Reading a minibinder's interface with a thioredoxin family protein

The target, a thioredoxin family protein from Sulfobacillus harzensis: MPENFLAMPDVVLDFWAPWCRPCRALAPIVERWEQDGLVPVIRINVDQNPEAAGQFGVQGLPTLIHLRQGQEVGRATGQRPEPELKRALNLS

The starting design, an 86-residue minibinder: QSSEPREALERMVRAARESGEDSIELRVVKYEEEEDGEEVVRYAFIAYDYKNDMAKSFVKFRSADDVEEFIEELGIRPSKDYRVED

The predicted pose of the binder on its target:
Amino acid sequence: MPENFLAMPDVVLDFWAPWCRPCRALAPIVERWEQDGLVPVIRINVDQNPEAAGQFGVQGLPTLIHLRQGQEVGRATGQRPEPELKRALNLS
Amino acid sequence: QSSEPREALERMVRAARESGEDSIELRVVKYEEEEDGEEVVRYAFIAYDYKNDMAKSFVKFRSADDVEEFIEELGIRPSKDYRVED
Repeated sequence: MPENFLAMPDVVLDFWAPWCRPCRALAPIVERWEQDGLVPVIRINVDQNPEAAGQFGVQGLPTLIHLRQGQEVGRATGQRPEPELKRALNLS
Repeated sequence: QSSEPREALERMVRAARESGEDSIELRVVKYEEEEDGEEVVRYAFIAYDYKNDMAKSFVKFRSADDVEEFIEELGIRPSKDYRVED
């Protein structure tokens, strides 16, 4: 699969790191979205991909960013209850 | 490595000590990651925003001794100014 997420019609970028405890708590929610077919997910380890984190202005972890046709339509920072995440991400 | 993230963390640590930043807690996290095909232990000193449940700034170290040296250089107190997490 190409890593060109800007060409995807719909995707959530999941910025995380192994040292990030709230990222671990968020992971099952995002995994379920992917398994249920709600939205495709690309996981970006910020330690291994600092350029991507910089490109999107990621200033804290976890950060989820919803792209539609390559355009940011929503963003959620920090661990939050699933309804708040979906609202911030403009999902549903 | 000299970088903006290290300087930002040092500023946050200093501010937390001096003013009691209400939402920022300092944490040390021990974790594992892969380097050159081997699993290695690392330590992250993190400025954590517990109000938003978010890690805002961090510096990584290769050993506990390096973390202790960093803590001593900043003049922060064990158990008082930071928390150790798994």

The site includes the target's Pro18, Trp19 and Cys20 in a loop, helical Arg21 and Pro22, loop residues Asp47, Gln48 and Gln59 to Pro62, and the stretch from Thr77 to Gln79. The binder meets it mainly with its strands. All structures and binding effects here are computed, and none is measured in a laboratory. Each round makes swaps in the working design, the best so far, and is judged against it.

The first round is K56R+F58P. Lys56, on the binder's third strand, grazes target Gln59 and Gly60, while Phe58, in the following loop, rests on target Trp19. Is predicted binding diminished? No, it is greatly enhanced, and this becomes the working design. Pro58 still meets Trp19, Arg56 now brushes it, and binder Ala55 gains target Cys20, though binder Ala44 loses Trp19. Proline may stiffen the loop against the tryptophan, but neither swap is tested alone.

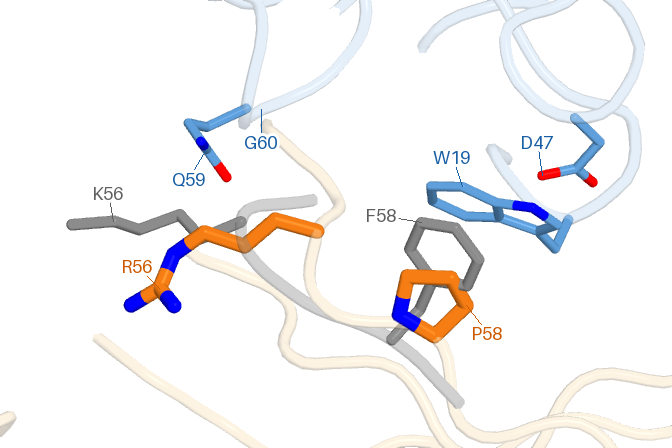
K56R+F58P beside target Trp19, Gln59 and Gly60, with old side chains gray, new ones orange and target residues blue. Dashes in these pictures mark polar contacts in a single prediction; the discussion ignores those that don't recur across predictions.

In V29I+Y31E+D53E+M54L, first-strand Val29 and Tyr31 start against target Trp19, with Tyr31 also on Pro18. Third-strand Asp53 pairs backbones with target Gln79, and Met54 covers target Gly60, Leu61, Thr77 and Gly78. Is the predicted effect beneficial, detrimental or neutral? Strongly detrimental. The model finds no reliable placement. Putting a charge where an aromatic ring covered nonpolar surface is one plausible cause.

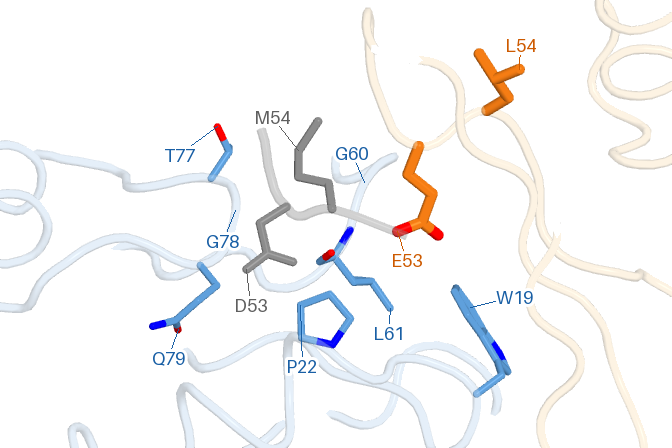
D53E+M54L, overlaid on the earlier pose, near target Gly60, Leu61 and Gln79.

V29A+N52Q+D53N again alters the binder's contacts with target Trp19 and Gln79, along with loop residue Asn52, which skims target Gly78 and Gln79. Does it reduce predicted affinity? No, it leaves it about as is, and the swaps are dropped. Ala29 lets go of Trp19, while Asn53 keeps the backbone pairing and adds a hydrogen bond to Gln79's backbone. Gains and losses may cancel.

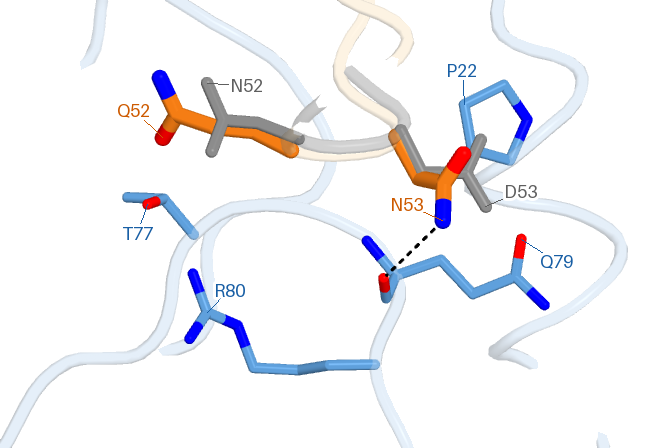
D53N+N52Q near target Pro22, Thr77, Gln79 and Arg80.

Y31L+E33S changes two first-strand residues: Tyr31, on target Pro18 and Trp19, and Glu33, near the like charge of target Asp47. Would the modelled grip loosen? Yes, sharply. No convincing complex forms. Serine should ease the repulsion, so suspicion falls on leucine, which lacks tyrosine's flat face for covering the two rings.

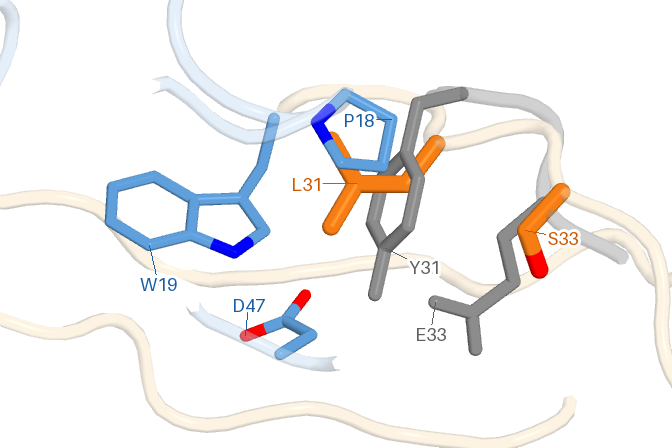
Y31L+E33S, overlaid on the earlier pose, near target Pro18, Trp19 and Asp47.

D53N+F70I+P78E+K80E changes Asp53, against target Pro22 and Gln79, plus one helix and two loop residues of the binder that make no lasting target contact. Does it raise, lower or preserve predicted binding? It raises it, and all four swaps are kept. Asn53 again adds a hydrogen bond to Gln79's backbone, and binder Glu33 settles on target Pro18. An amide can donate a hydrogen bond where a carboxylate cannot, though the distant swaps may also contribute.

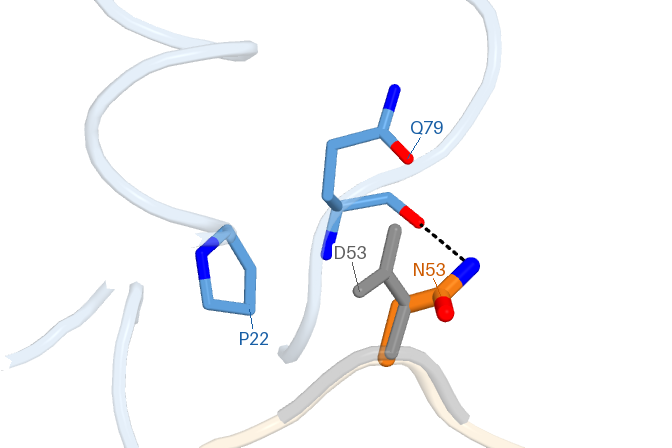
D53N beside target Pro22 and Gln79.

K30R+M54T+A55L+R56K involves Lys30, whose backbone bonds to target Arg21, and three third-strand residues. Met54 lies on target Gly60, Thr77 and Gly78; Ala55 touches target Trp19 and Cys20 and pairs backbones with Leu61; Arg56 makes only glancing contacts. Does this damage the predicted interface? Yes, binding likely suffers. Leu55 reaches target Pro22, but binder Tyr48 loses that proline, Asn52 loses a hydrogen bond to target Arg80, and Asn53 loses its backbone pairing. The bulkier leucine may pry the strand away.

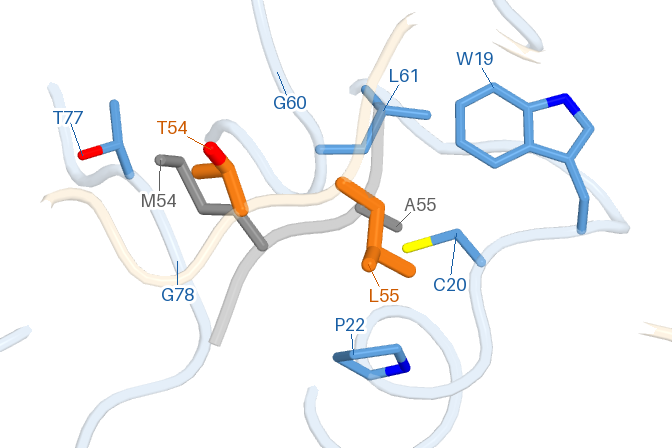
A55L+M54T among target Trp19, Cys20, Pro22, Leu61 and Thr77.

Before E32R+Y48G+N53T+D86A, binder Glu32 grazes target Pro18, second-strand Tyr48 covers target Pro22, Asn53 holds target Gln79, and the backbone of terminal Asp86 bonds to target Arg21. Is predicted binding diminished? Yes, severely. The binder has no dependable position. Glycine removes an entire ring and tends to weaken strands, while threonine lacks asparagine's amide, so several causes are possible.

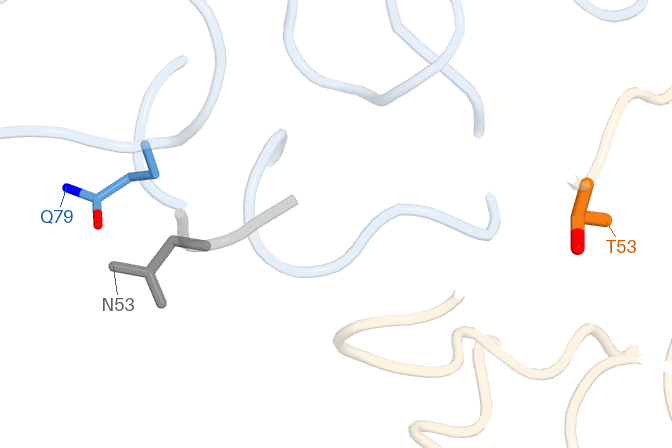
N53T, overlaid on the earlier pose, beside target Gln79.

Y48F+A55K alters the binder's ring on target Pro22 and its methyl group against target Trp19 and Cys20. Which label fits the prediction: beneficial, detrimental or neutral? Detrimental, by a wide margin. No clear binding arrangement emerges. Phenylalanine keeps the ring, so the likelier problem is a long, charged lysine in a tight, nonpolar spot.

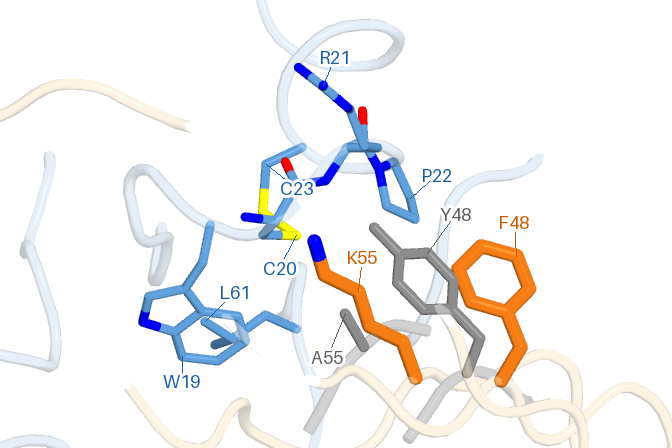
A55K+Y48F, overlaid on the earlier pose, near target Trp19, Cys20, Pro22 and Leu61.

I46Q+Y48D+N53I+R56L replaces second-strand Ile46 and Tyr48, on target Trp19 and Pro22 respectively, along with Asn53 at target Gln79 and the lightly engaged Arg56. Does it reduce computed affinity? Yes, greatly. The placement becomes uncertain. Two ring-facing positions turn polar and a hydrogen-bonding side chain turns nonpolar, which probably mismatches both surfaces.

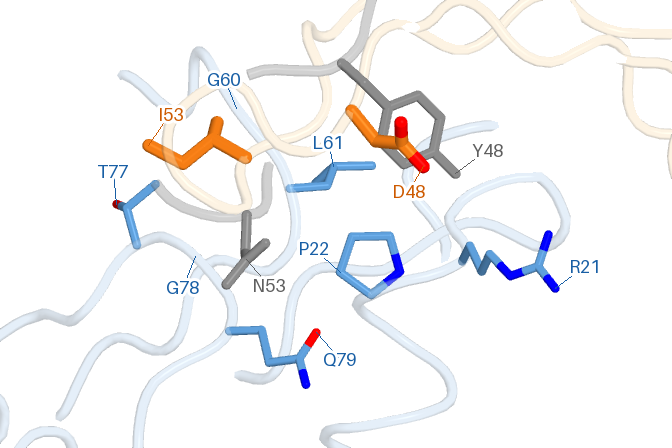
N53I+Y48D near target Arg21, Pro22 and Gln79.

V29I+K30L+N52D+K60R changes Val29 on target Trp19, Lys30 and Asn52, bonded to target Arg21 and Arg80 respectively, and fourth-strand Lys60, which forms a salt bridge with target Asp47. Would this variant lose grip in the model? Yes, a great deal. It yields no trustworthy pose. The contacts do not explain why, since arginine keeps the charge and aspartate could suit Arg80.

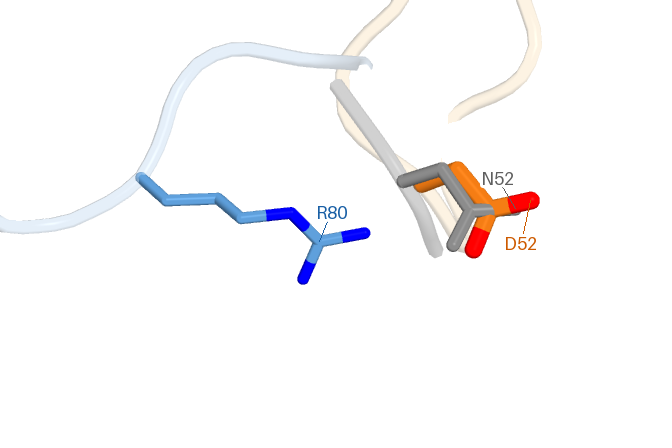
N52D beside target Arg80.

With E33T+I46H+N52Q, the outgoing residues are Glu33 on target Pro18, Ile46 on target Trp19, and Asn52 bonded to target Arg80. Is predicted binding raised, lowered or preserved? It is lowered steeply. The model cannot seat the binder with confidence. Histidine, more polar and differently shaped, may be a poor substitute for isoleucine against the tryptophan.

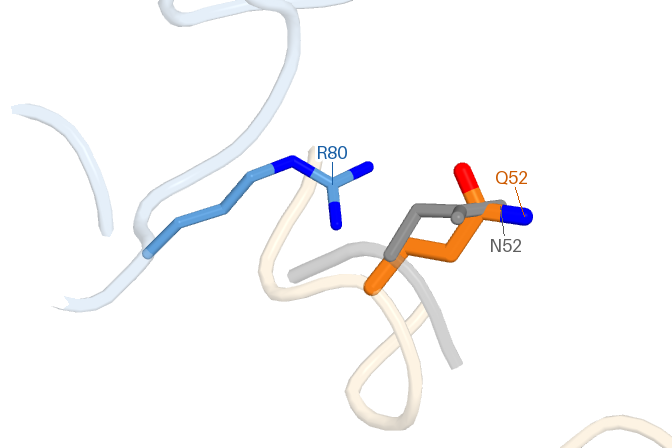
N52Q beside target Arg80.

E33P+I46K+M54K+E85A removes Glu33 and Ile46 from target Pro18 and Trp19, Met54 from target Gly60, Thr77 and Gly78, and Glu85 from target Arg21. Is the modelled interface damaged? Yes, binding likely suffers badly. No settled complex appears. The lysines bring charge onto uncharged surfaces, and proline may disrupt the first strand.

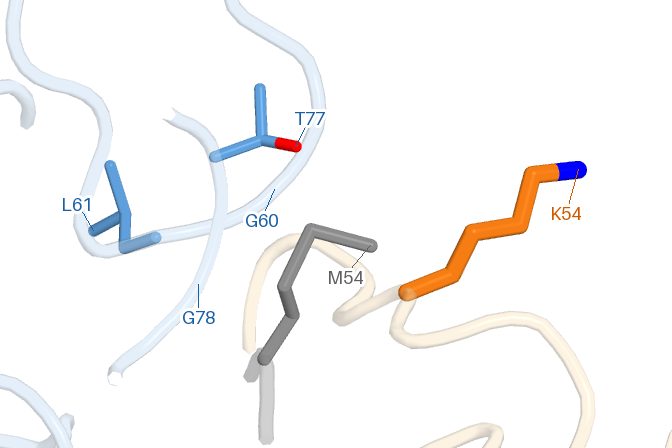
M54K, overlaid on the earlier pose, near target Gly60, Leu61, Thr77 and Gly78.

E33L+I46M+A55Q+R56M changes Glu33 on target Pro18 and three binder residues around target Trp19, with Ile46 and Ala55 pressed against it and Arg56 just reaching it. Is expected binding diminished? Yes, markedly. The docking is unresolved. Glutamine may crowd position 55, as leucine and lysine seem to, although the other swaps could share the blame.

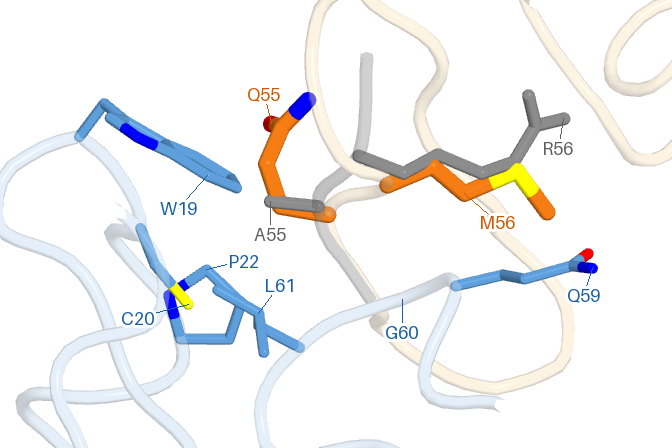
A55Q+R56M near target Trp19, Cys20, Gln59 and Leu61.

Y31F+E32K+Y48L replaces Tyr31 on target Pro18 and Trp19, Glu32 at the edge of Pro18, and Tyr48 on target Pro22. Is the prediction beneficial, detrimental or neutral? Heavily detrimental. The variant has no credible pose. Losing the ring at position 48, losing the hydroxyl at 31, or reversing the charge at 32 could each matter.

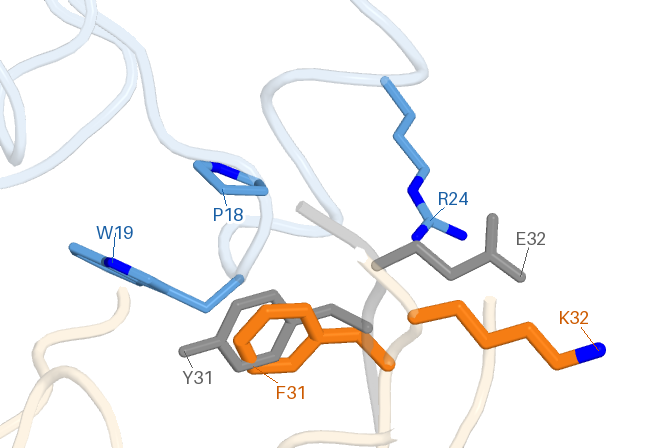
Y31F+E32K, overlaid on the earlier pose, near target Pro18, Trp19 and Arg24.

Y31F+E32Y+K60R changes the same binder pair beside target Pro18, together with Lys60, the partner of target Asp47. Does it reduce predicted affinity? Yes, substantially. Again the binder cannot be placed reliably. Y31F and K60R each recur in poorly faring variants, hinting that ring and charge alone are not enough, but neither is isolated.

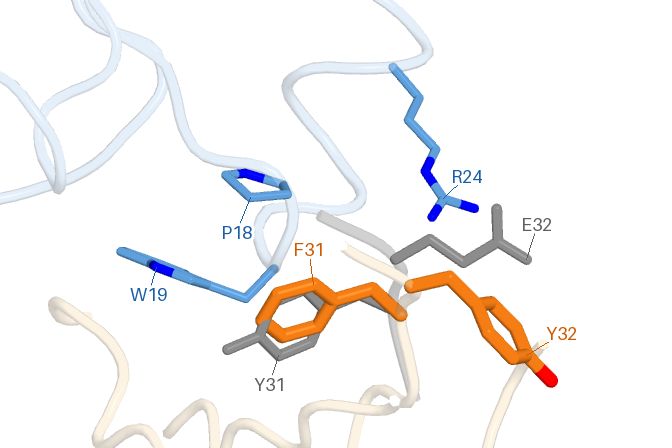
Y31F+E32Y, overlaid on the earlier pose, near target Pro18, Trp19 and Arg24.

E33T+N52Q+M54T acts on Glu33, touching target Pro18 near Asp47; Asn52, bonded to target Arg80; and Met54, over target Gly60, Thr77 and Gly78. Would the predicted grip loosen? No, it would tighten, and this becomes the working design. Thr33 keeps Pro18 without the charge repulsion, Thr54 trades Gly78 for Leu61, and Gln52 gives up the Arg80 bond. Threonine's preference for strands may help too. Since E33T+N52Q fared badly alongside I46H, the histidine now looks the likelier culprit there.

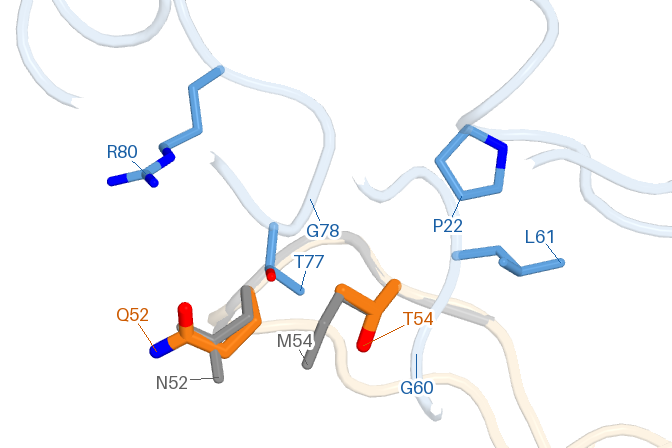
M54T+N52Q near target Gly60, Leu61, Thr77 and Arg80.

In E32D+I46L+R56Y+K60A, Glu32 and Arg56 start with only light contacts, Ile46 lies on target Trp19, and Lys60 pairs with target Asp47. Does this raise, lower or preserve computed binding? It lowers it greatly. Leu46 still meets Trp19 and Tyr56 rests on target Gln59 and Gly60, but the salt bridge disappears, binder Val29 leaves Trp19, and Ala55 leaves target Cys20. The tyrosine's new contacts apparently cannot repay those losses.

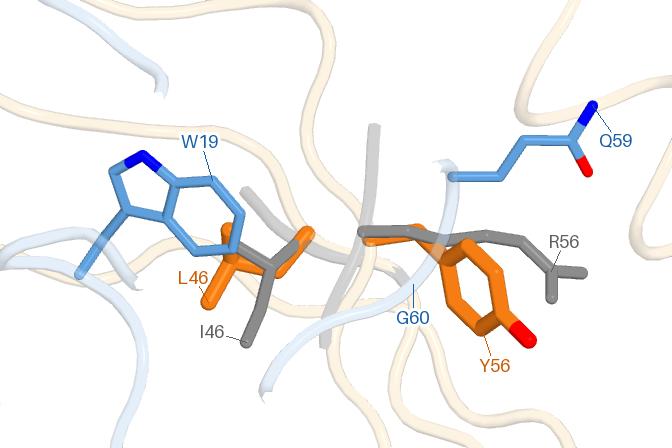
R56Y+I46L near target Trp19, Gln59 and Gly60.

V29A+L74V shortens Val29, on target Trp19, and Leu74, a binder helix residue with no lasting target contact. Does it damage the predicted interface? No, binding likely holds about level, and the working design stays unchanged. Binder positions 29, 55 and 58 lose Trp19, while Tyr48 gains target Arg21 and the backbone of Glu34 bonds to target Gln48. A small shift in pose may compensate.

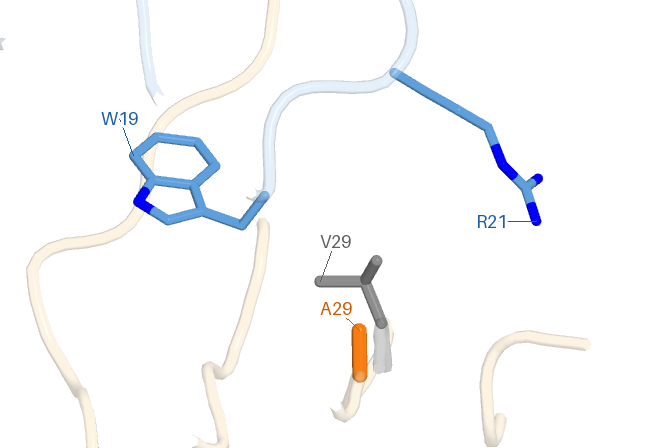
V29A near target Trp19 and Arg21.

The best design combines K56R+F58P, D53N+F70I+P78E+K80E and E33T+N52Q+M54T, and is predicted to bind far better than the start, with a confidently modelled interface: QSSEPREALERMVRAARESGEDSIELRVVKYETEEDGEEVVRYAFIAYDYKQNTARSPVKFRSADDVEEIIEELGIRESEDYRVED

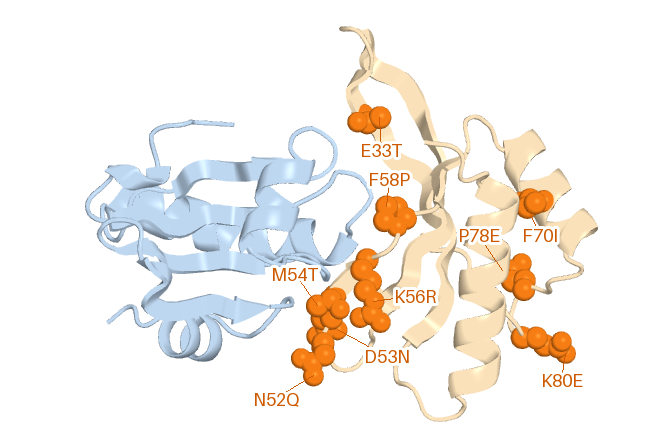
The final complex, with the target pale blue, the binder pale orange and side chains that differ from the start as orange spheres.

The predictions favor a binder that surrounds target Trp19 with nonpolar surface from Tyr31, Ile46, Ala55 and Pro58, with Val29 more dispensable. They favor Tyr48 over target Pro22, uncharged Thr33 on target Pro18, and Lys60 opposite target Asp47. The binder's third strand should pair backbones with target Leu61 and Gln79, carrying an amide at 53, a compact uncharged residue at 54 and a very small one at 55. Because swaps always come in groups, these preferences are inferences. The predictions argue against bulk at 55, charged or polar residues at 46, and replacing either tyrosine or Lys60, even with a close relative.